The target is the bacterial DNA repair protein RecO.

Target sequence: MKYQKLIGIIINRHVVKETDRFLTIYTLEEGKISVYARGVRSVKSKRGSQLDLFSHVRFELFEKNDRRTLTSVELIDGHHNSKTTLPNISRLFQIGELVDVLTAWHDPHPEVYDLLSAALANLSRFETPEYLYRFKKKLLDILGFGLPVIPSGIEGSQAIDDYIDTLVSRPLRAKINL

Starting antibody Fv, with heavy (H:) and light (L:) chains each numbered sequentially: VH: EVQLQQSGPVLVKPGASVKISCKASGYSFTSSAMHWVRQSNGKSLEWIGRIVPYSGSTSYKHNFKDKASLTVDKSSSTAYMELHSLTSEDSAVYYCARSPLGYWGQGTTLTVSS VL: QAVVTQESALTTSPGETVTLTCRSSTGAITATNSPNWVQEKPDHLFTGLIAGTSIKMPGVPARFSGSLIGDKAALTITGAQTEDEAIYFCALRYRRHLVFGGGTKLTVL

All structures and binding effects described here come from predicted complexes, and none is measured.

Round 1 applies H:Ser31Tyr + H:Arg50Lys + H:Tyr54Trp + H:Arg98His to the starting design, the first baseline. H:Ser31 hydrogen-bonds through its backbone to RecO His109 (target residues carry no prefix), and H:Tyr54 rests against Leu28 and Pro110. H:Arg50 touches Pro108 and bonds to the His106 backbone, while H:Arg98 bonds to that of Ile142. The modelled interface deteriorates sharply. No reliable pose emerges, so the loss cannot be traced to any one substitution.

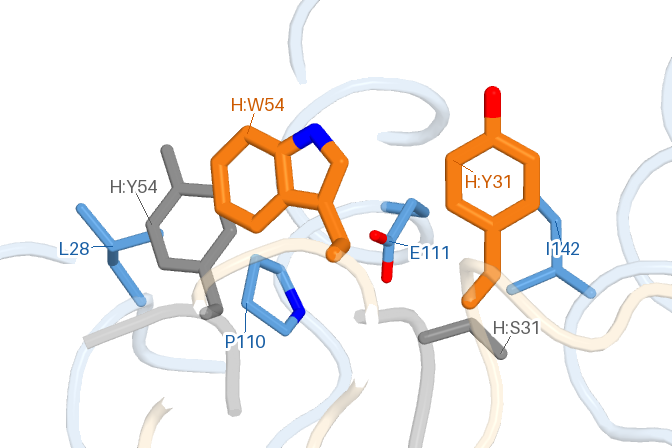
H:Ser31Tyr and H:Tyr54Trp near Leu28, Pro110, Glu111 and Ile142, with old side chains gray, new ones orange and target residues blue. Here and below, any dashes link polar atoms that lie close in one sampled model; the description keeps to bonds found in a majority of the models.

Round 2 tries H:Ser28Asp + H:Tyr54Arg + L:Arg95Lys. H:Ser28 hydrogen-bonds to Glu111, and H:Tyr54 covers Leu28 and Pro110. L:Arg95 forms a salt bridge with Glu63 and contacts Asp66, Arg68 and His106. Again the modelled interface deteriorates greatly, leaving the antibody's placement uncertain. An aspartate beside Glu111 may be repelled, though its effect is not isolated.

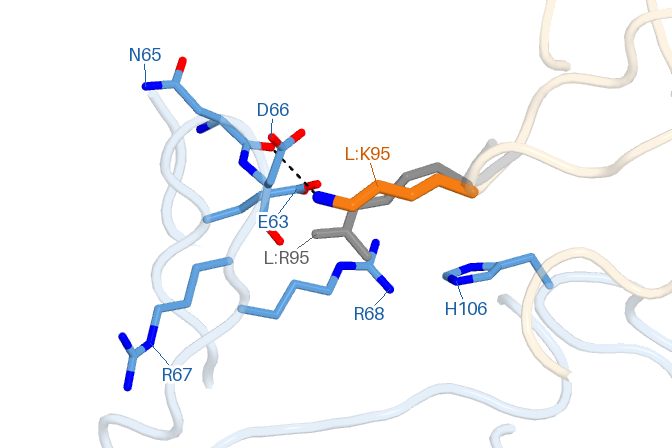
L:Arg95Lys beside Glu63, Asp66, Arg68 and His106.

Round 3 pairs H:Ser32Asn + H:Arg98Leu. The serine only grazes Pro108, His109 and Ile142, while the arginine bonds to the Ile142 backbone. A large deterioration of the modelled interface follows, and the starting design remains the baseline. Leucine's side chain cannot hydrogen-bond, but without a dependable pose the cause stays open.

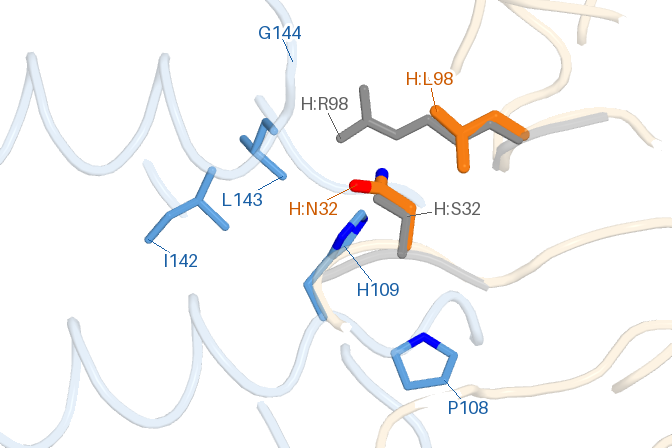
H:Ser32Asn + H:Arg98Leu laid onto the earlier pose, near Pro108, His109 and Ile142.

Round 4 introduces H:Ser32His + H:Ser55Tyr + H:Pro100Tyr. H:Ser32 makes only glancing contacts, H:Ser55 has no steady partner, and H:Pro100 in CDR-H3 brushes Asp107. The modelled interface improves, and all three substitutions enter the baseline.

H:Tyr100 lies against Thr103, Ala104, Asp107, His109 and Phe145, hydrogen-bonding to His109 and the backbones of Leu102 and Ala104. H:His32 bonds to the Ile142 and Leu143 backbones, and H:Tyr55 covers Leu28 and Pro110. Larger side chains probably fill unused space, outweighing losses such as the H:Arg98 bond to Ile142.

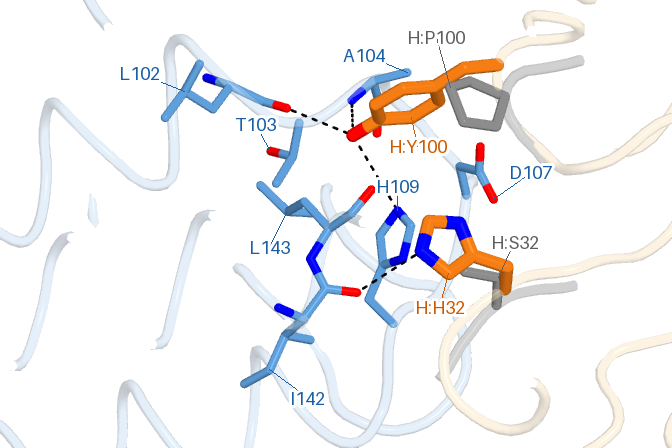
H:Pro100Tyr and H:Ser32His among Leu102, Ala104, Asp107, His109, Ile142 and Leu143.

Round 5 combines H:Ser28Asn + H:Arg50Tyr + L:Ser34Arg + L:Lys56Arg. The first three old residues bond to Glu111, the His106 backbone and the Trp105 backbone, respectively. L:Lys56 lies against Leu167, pairing with it backbone to backbone. The modelled interface deteriorates severely. No trustworthy pose results, so crowding by arginine near Trp105 is only a guess.

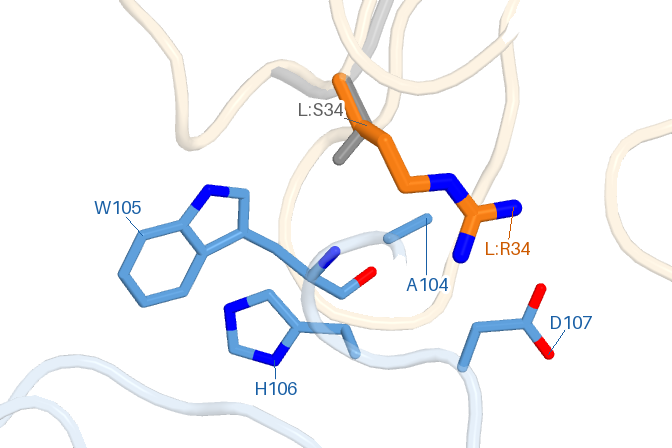
L:Ser34Arg laid onto the earlier pose, beside Ala104, Trp105, His106 and Asp107.

Round 6 tests H:Ser99Asp + L:Lys56Ile + L:Arg93Gly + L:Arg96Tyr. H:Ser99 skims Asp107 and His109, and L:Lys56 adjoins Leu167. In CDR-L3, L:Arg93 touches His106 and bonds to the Trp105 backbone, while L:Arg96 forms a salt bridge with Glu30. Here too the modelled interface deteriorates greatly, with no settled pose. Removing three positive charges while adding a negative one near Asp107 plausibly suits this acidic site poorly.

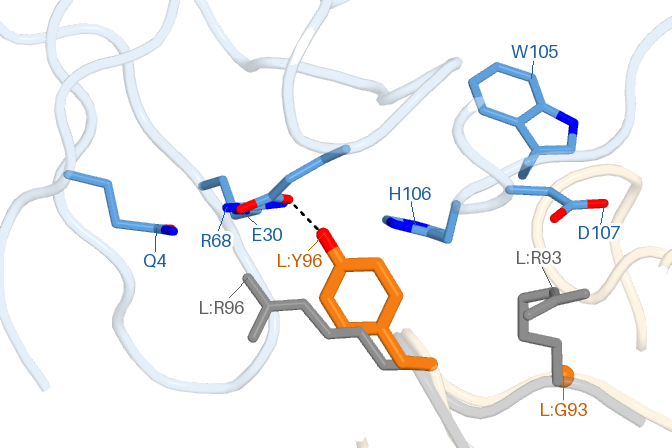
L:Arg96Tyr and L:Arg93Gly near Glu30, Arg68, Trp105 and His106.

Round 7 makes the single substitution H:Ser28Arg in CDR-H1, where serine hydrogen-bonds to Glu111. The modelled interface improves, and the arginine is carried forward. It forms salt bridges with Glu111 and Asp141, both on helices, and leans on Ile142. Its length and charge appear to let it join two acids that serine cannot span.

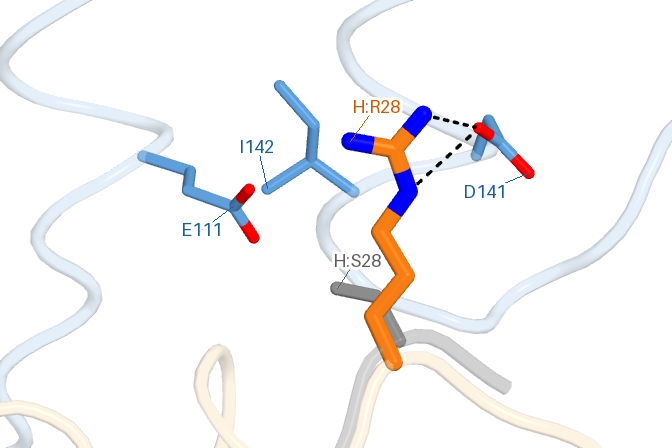
H:Ser28Arg with Glu111, Asp141 and Ile142.

Round 8 examines H:Tyr100His alone. The tyrosine bonds to His109 and the Leu102 and Ala104 backbones, and its packing extends to Asp107 and Phe145. The modelled interface deteriorates, so tyrosine stays. Histidine keeps the His109 bond and touches Thr103 and Ala104, but loses the backbone bonds and the contacts with Asp107 and Phe145. It is probably too short to fill this site.

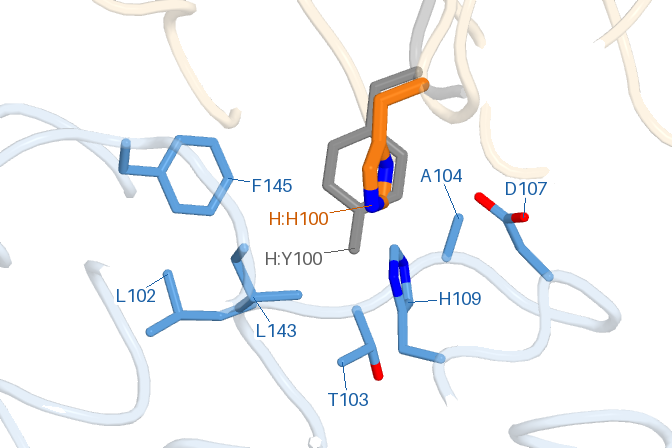
H:Tyr100His among Leu102, Thr103, Ala104, Asp107, His109 and Phe145.

Round 9 applies H:Arg50Tyr + H:Ser99Ala + H:Tyr100Val. H:Arg50 bonds to the His106 backbone, H:Ser99 lightly meets Asp107 and His109, and H:Tyr100 spans from that loop to Phe145. The result is a deterioration of the modelled interface. H:Tyr50 finds no lasting partner, H:Ala99 only grazes Asp107, and H:Val100 contacts Asp107 alone. Lost reach at H:100 would agree with round 8, although the other substitutions may contribute.

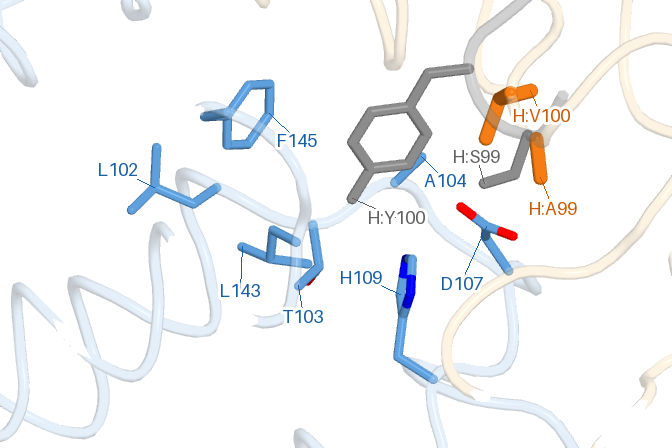
H:Tyr100Val and H:Ser99Ala near Ala104, Asp107, His109 and Phe145.

Round 10 tries H:Arg50Pro + H:Ser99Lys + H:Tyr100Pro + L:Arg95Lys. The heavy-chain residues start with the same contacts as in round 9, and L:Arg95 pairs with Glu63. The modelled interface deteriorates steeply, and no credible pose is found. The prolines remove hydrogen-bonding side chains and may also distort the binding loops.

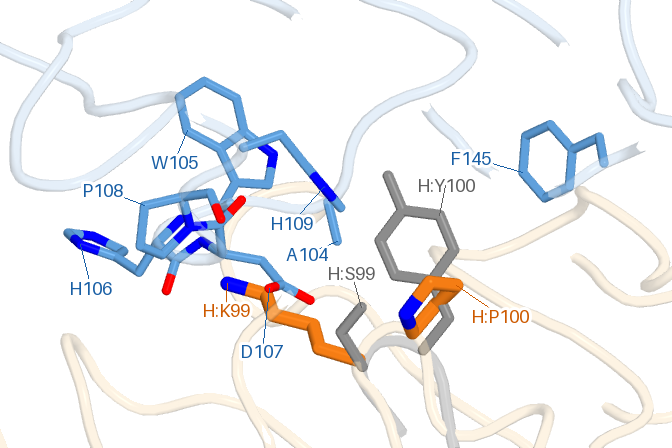
H:Tyr100Pro and H:Ser99Lys laid onto the earlier pose, near Ala104, Asp107, His109 and Phe145.

Round 11 pairs H:Ser99Arg + L:Ser34Trp. The first serine skims Asp107 and His109, and the second bonds to the Trp105 backbone. The modelled interface holds roughly level, and the baseline is kept.

H:Arg99 gains a salt bridge with Asp107 and bonds to His109 and the Pro108 backbone. L:Trp34 trades the serine's bond for packing against Leu102, Thr103 and Ala104. Meanwhile H:Arg28 lets go of Asp141 and Ile142, so losses elsewhere seem to cancel the local gains.

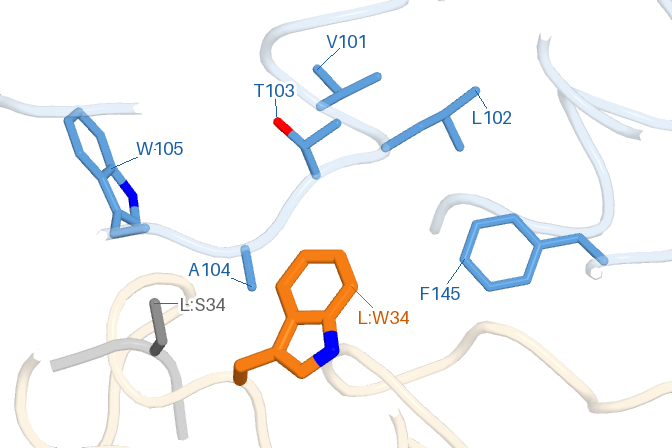
L:Ser34Trp beside Leu102, Thr103, Ala104 and Trp105.

Round 12 introduces H:Val52Tyr + L:Lys56Leu + L:Pro58Gly. H:Val52 sits on Pro108, while in CDR-L2, L:Lys56 pairs with the Leu167 backbone and L:Pro58 rests on Phe145. The modelled interface deteriorates by a wide margin. H:Tyr52 reaches both Pro108 and Pro110, but the two light-chain positions keep only faint contact, and the backbone pairing disappears. Replacing rigid proline with flexible glycine may loosen CDR-L2, though the added bulk at H:52 could also matter.

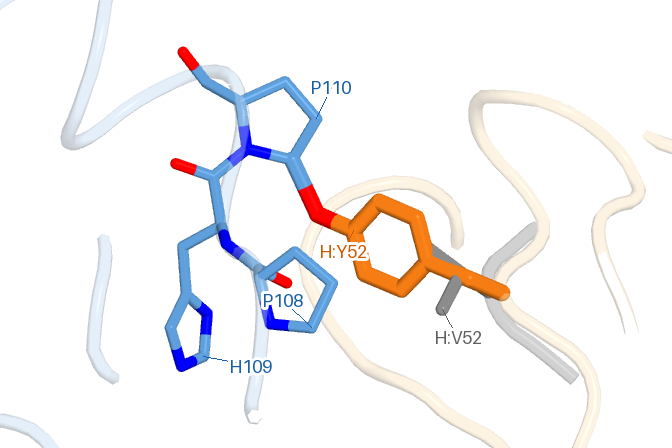
H:Val52Tyr with Pro108, His109 and Pro110.

Round 13 tests L:Arg93Ser + L:Arg95Thr. L:Arg93 bonds to the Trp105 backbone and lies against His106, and L:Arg95 forms a salt bridge with Glu63. The modelled interface improves, and the pair joins the baseline.

L:Ser93 hydrogen-bonds to His106, while L:Thr95 only brushes the target. Elsewhere, the L:Thr32 backbone gains a bond to His106, and H:Tyr54 meets Glu111 and bonds to Asp114. Smaller CDR-L3 side chains may let the antibody settle more favorably, even at the cost of a salt bridge.

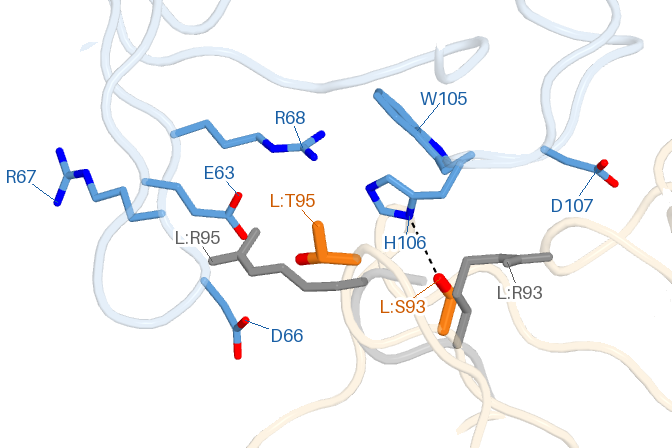
L:Arg93Ser + L:Arg95Thr near Glu63, Asp66, Arg68, Trp105 and His106.

Round 14 combines H:His32Ala + H:Tyr55Arg + H:Tyr100Lys + L:Ile55Leu. H:His32 contacts His109, Ile142 and Leu143, and H:Tyr55 covers Leu28 and Pro110. H:Tyr100 fills the site bounded by Leu102, Asp107 and Phe145, and L:Ile55 touches Leu102 and Thr103. The modelled interface improves, making this variant the baseline.

H:Lys100 still packs against Thr103, Ala104 and Phe145, and adds a salt bridge with Asp107 and a bond to His109. H:Arg55 pairs with Glu29, L:Leu55 nestles among Leu102, Phe145 and Leu167, and H:Ala32 scarcely reaches His109. Better charge matching with preserved nonpolar packing is a likely explanation, but no single substitution can be credited.

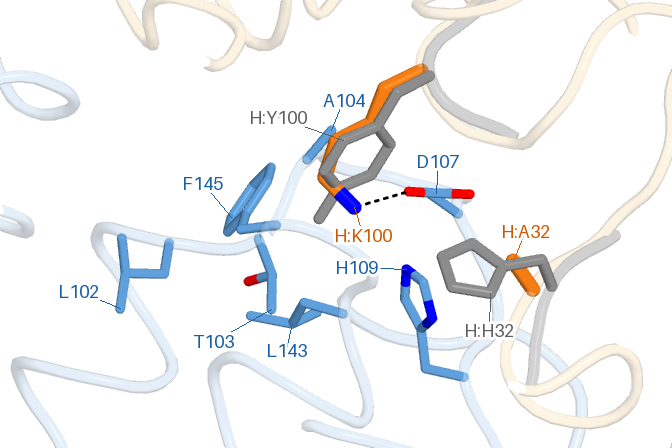
H:Tyr100Lys and H:His32Ala among Thr103, Ala104, Asp107, His109, Leu143 and Phe145.

Round 15 applies H:Arg28His + H:Val52Thr. The arginine bridges Glu111 and Asp141, and the valine now covers Pro108 and Pro110. The modelled interface deteriorates sharply. H:His28 keeps only a hydrogen bond to Glu111, H:Thr52 touches only Pro108, and H:Tyr54 loses Glu111 and Asp114. A shorter, mostly neutral histidine probably cannot hold both acids, and polar threonine may suit the prolines less well.

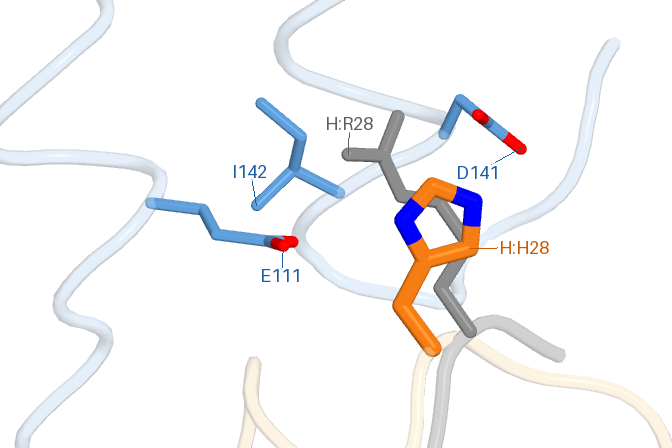
H:Arg28His with Glu111, Asp141 and Ile142.

Round 16 tries L:Ser34Asp + L:Arg96Asn. L:Ser34 touches Trp105 and bonds to its backbone, while L:Arg96 now pairs with Glu63, close to the like charge of Arg68. The modelled interface deteriorates, and neither substitution is kept. L:Asp34 preserves the Trp105 contacts and adds Ala104, but L:Asn96 merely grazes Glu30 and Arg68. Losing the salt bridge may cost more than relieving the repulsion gains, and the new negative charge could contribute.

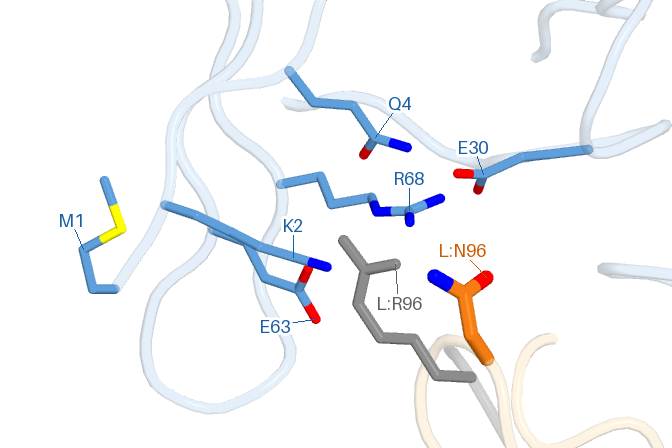
L:Arg96Asn near Glu30, Glu63 and Arg68.

The best design is the baseline from round 14, whose modelled interface is confidently predicted and greatly improved over the start. It carries H:Ser28Arg + H:Ser32Ala + H:Ser55Arg + H:Pro100Lys + L:Ile55Leu + L:Arg93Ser + L:Arg95Thr.

Final sequence: VH: EVQLQQSGPVLVKPGASVKISCKASGYRFTSAAMHWVRQSNGKSLEWIGRIVPYRGSTSYKHNFKDKASLTVDKSSSTAYMELHSLTSEDSAVYYCARSKLGYWGQGTTLTVSS VL: QAVVTQESALTTSPGETVTLTCRSSTGAITATNSPNWVQEKPDHLFTGLIAGTSLKMPGVPARFSGSLIGDKAALTITGAQTEDEAIYFCALSYTRHLVFGGGTKLTVL

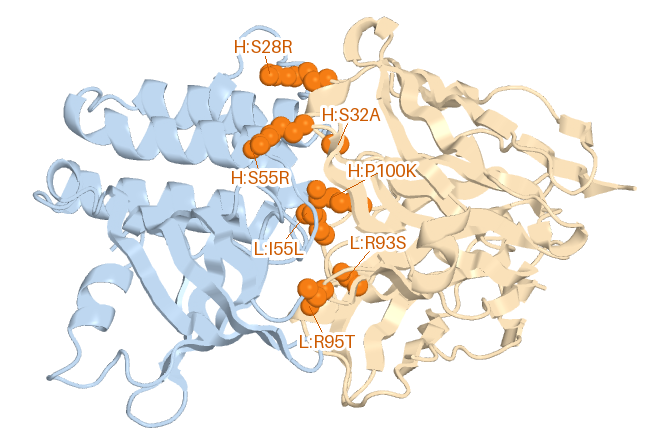
The whole final complex, with RecO pale blue, the antibody pale orange and side chains that differ from the start as orange spheres.

Against RecO, the predictions favor long, positive side chains placed at particular acids. The clearest case is H:Arg28 between Glu111 and Asp141. Combined substitutions also support H:Arg55 at Glu29, H:Lys100 at Asp107 and L:Arg96 at Glu63. Position H:100 appears to need enough reach to touch both Asp107 and Phe145, as tyrosine and lysine do.

Around these charges, the models favor nonpolar packing by H:Val52 on Pro108 and Pro110, and by L:Leu55 and L:Pro58 on Phe145 and Leu167. They retain aromatic H:Tyr54 over Pro110 and the L:Lys56 backbone pairing with Leu167. Small polar residues suit L:32 and L:34 beside Trp105, and serine with threonine is preferred to two arginines at L:93 and L:95, so positive charge does not help everywhere. The predictions argue against shortening H:28 or H:100 and, less directly, against adding acidic residues, loosening CDR-L2, or adding bulk that displaces existing contacts.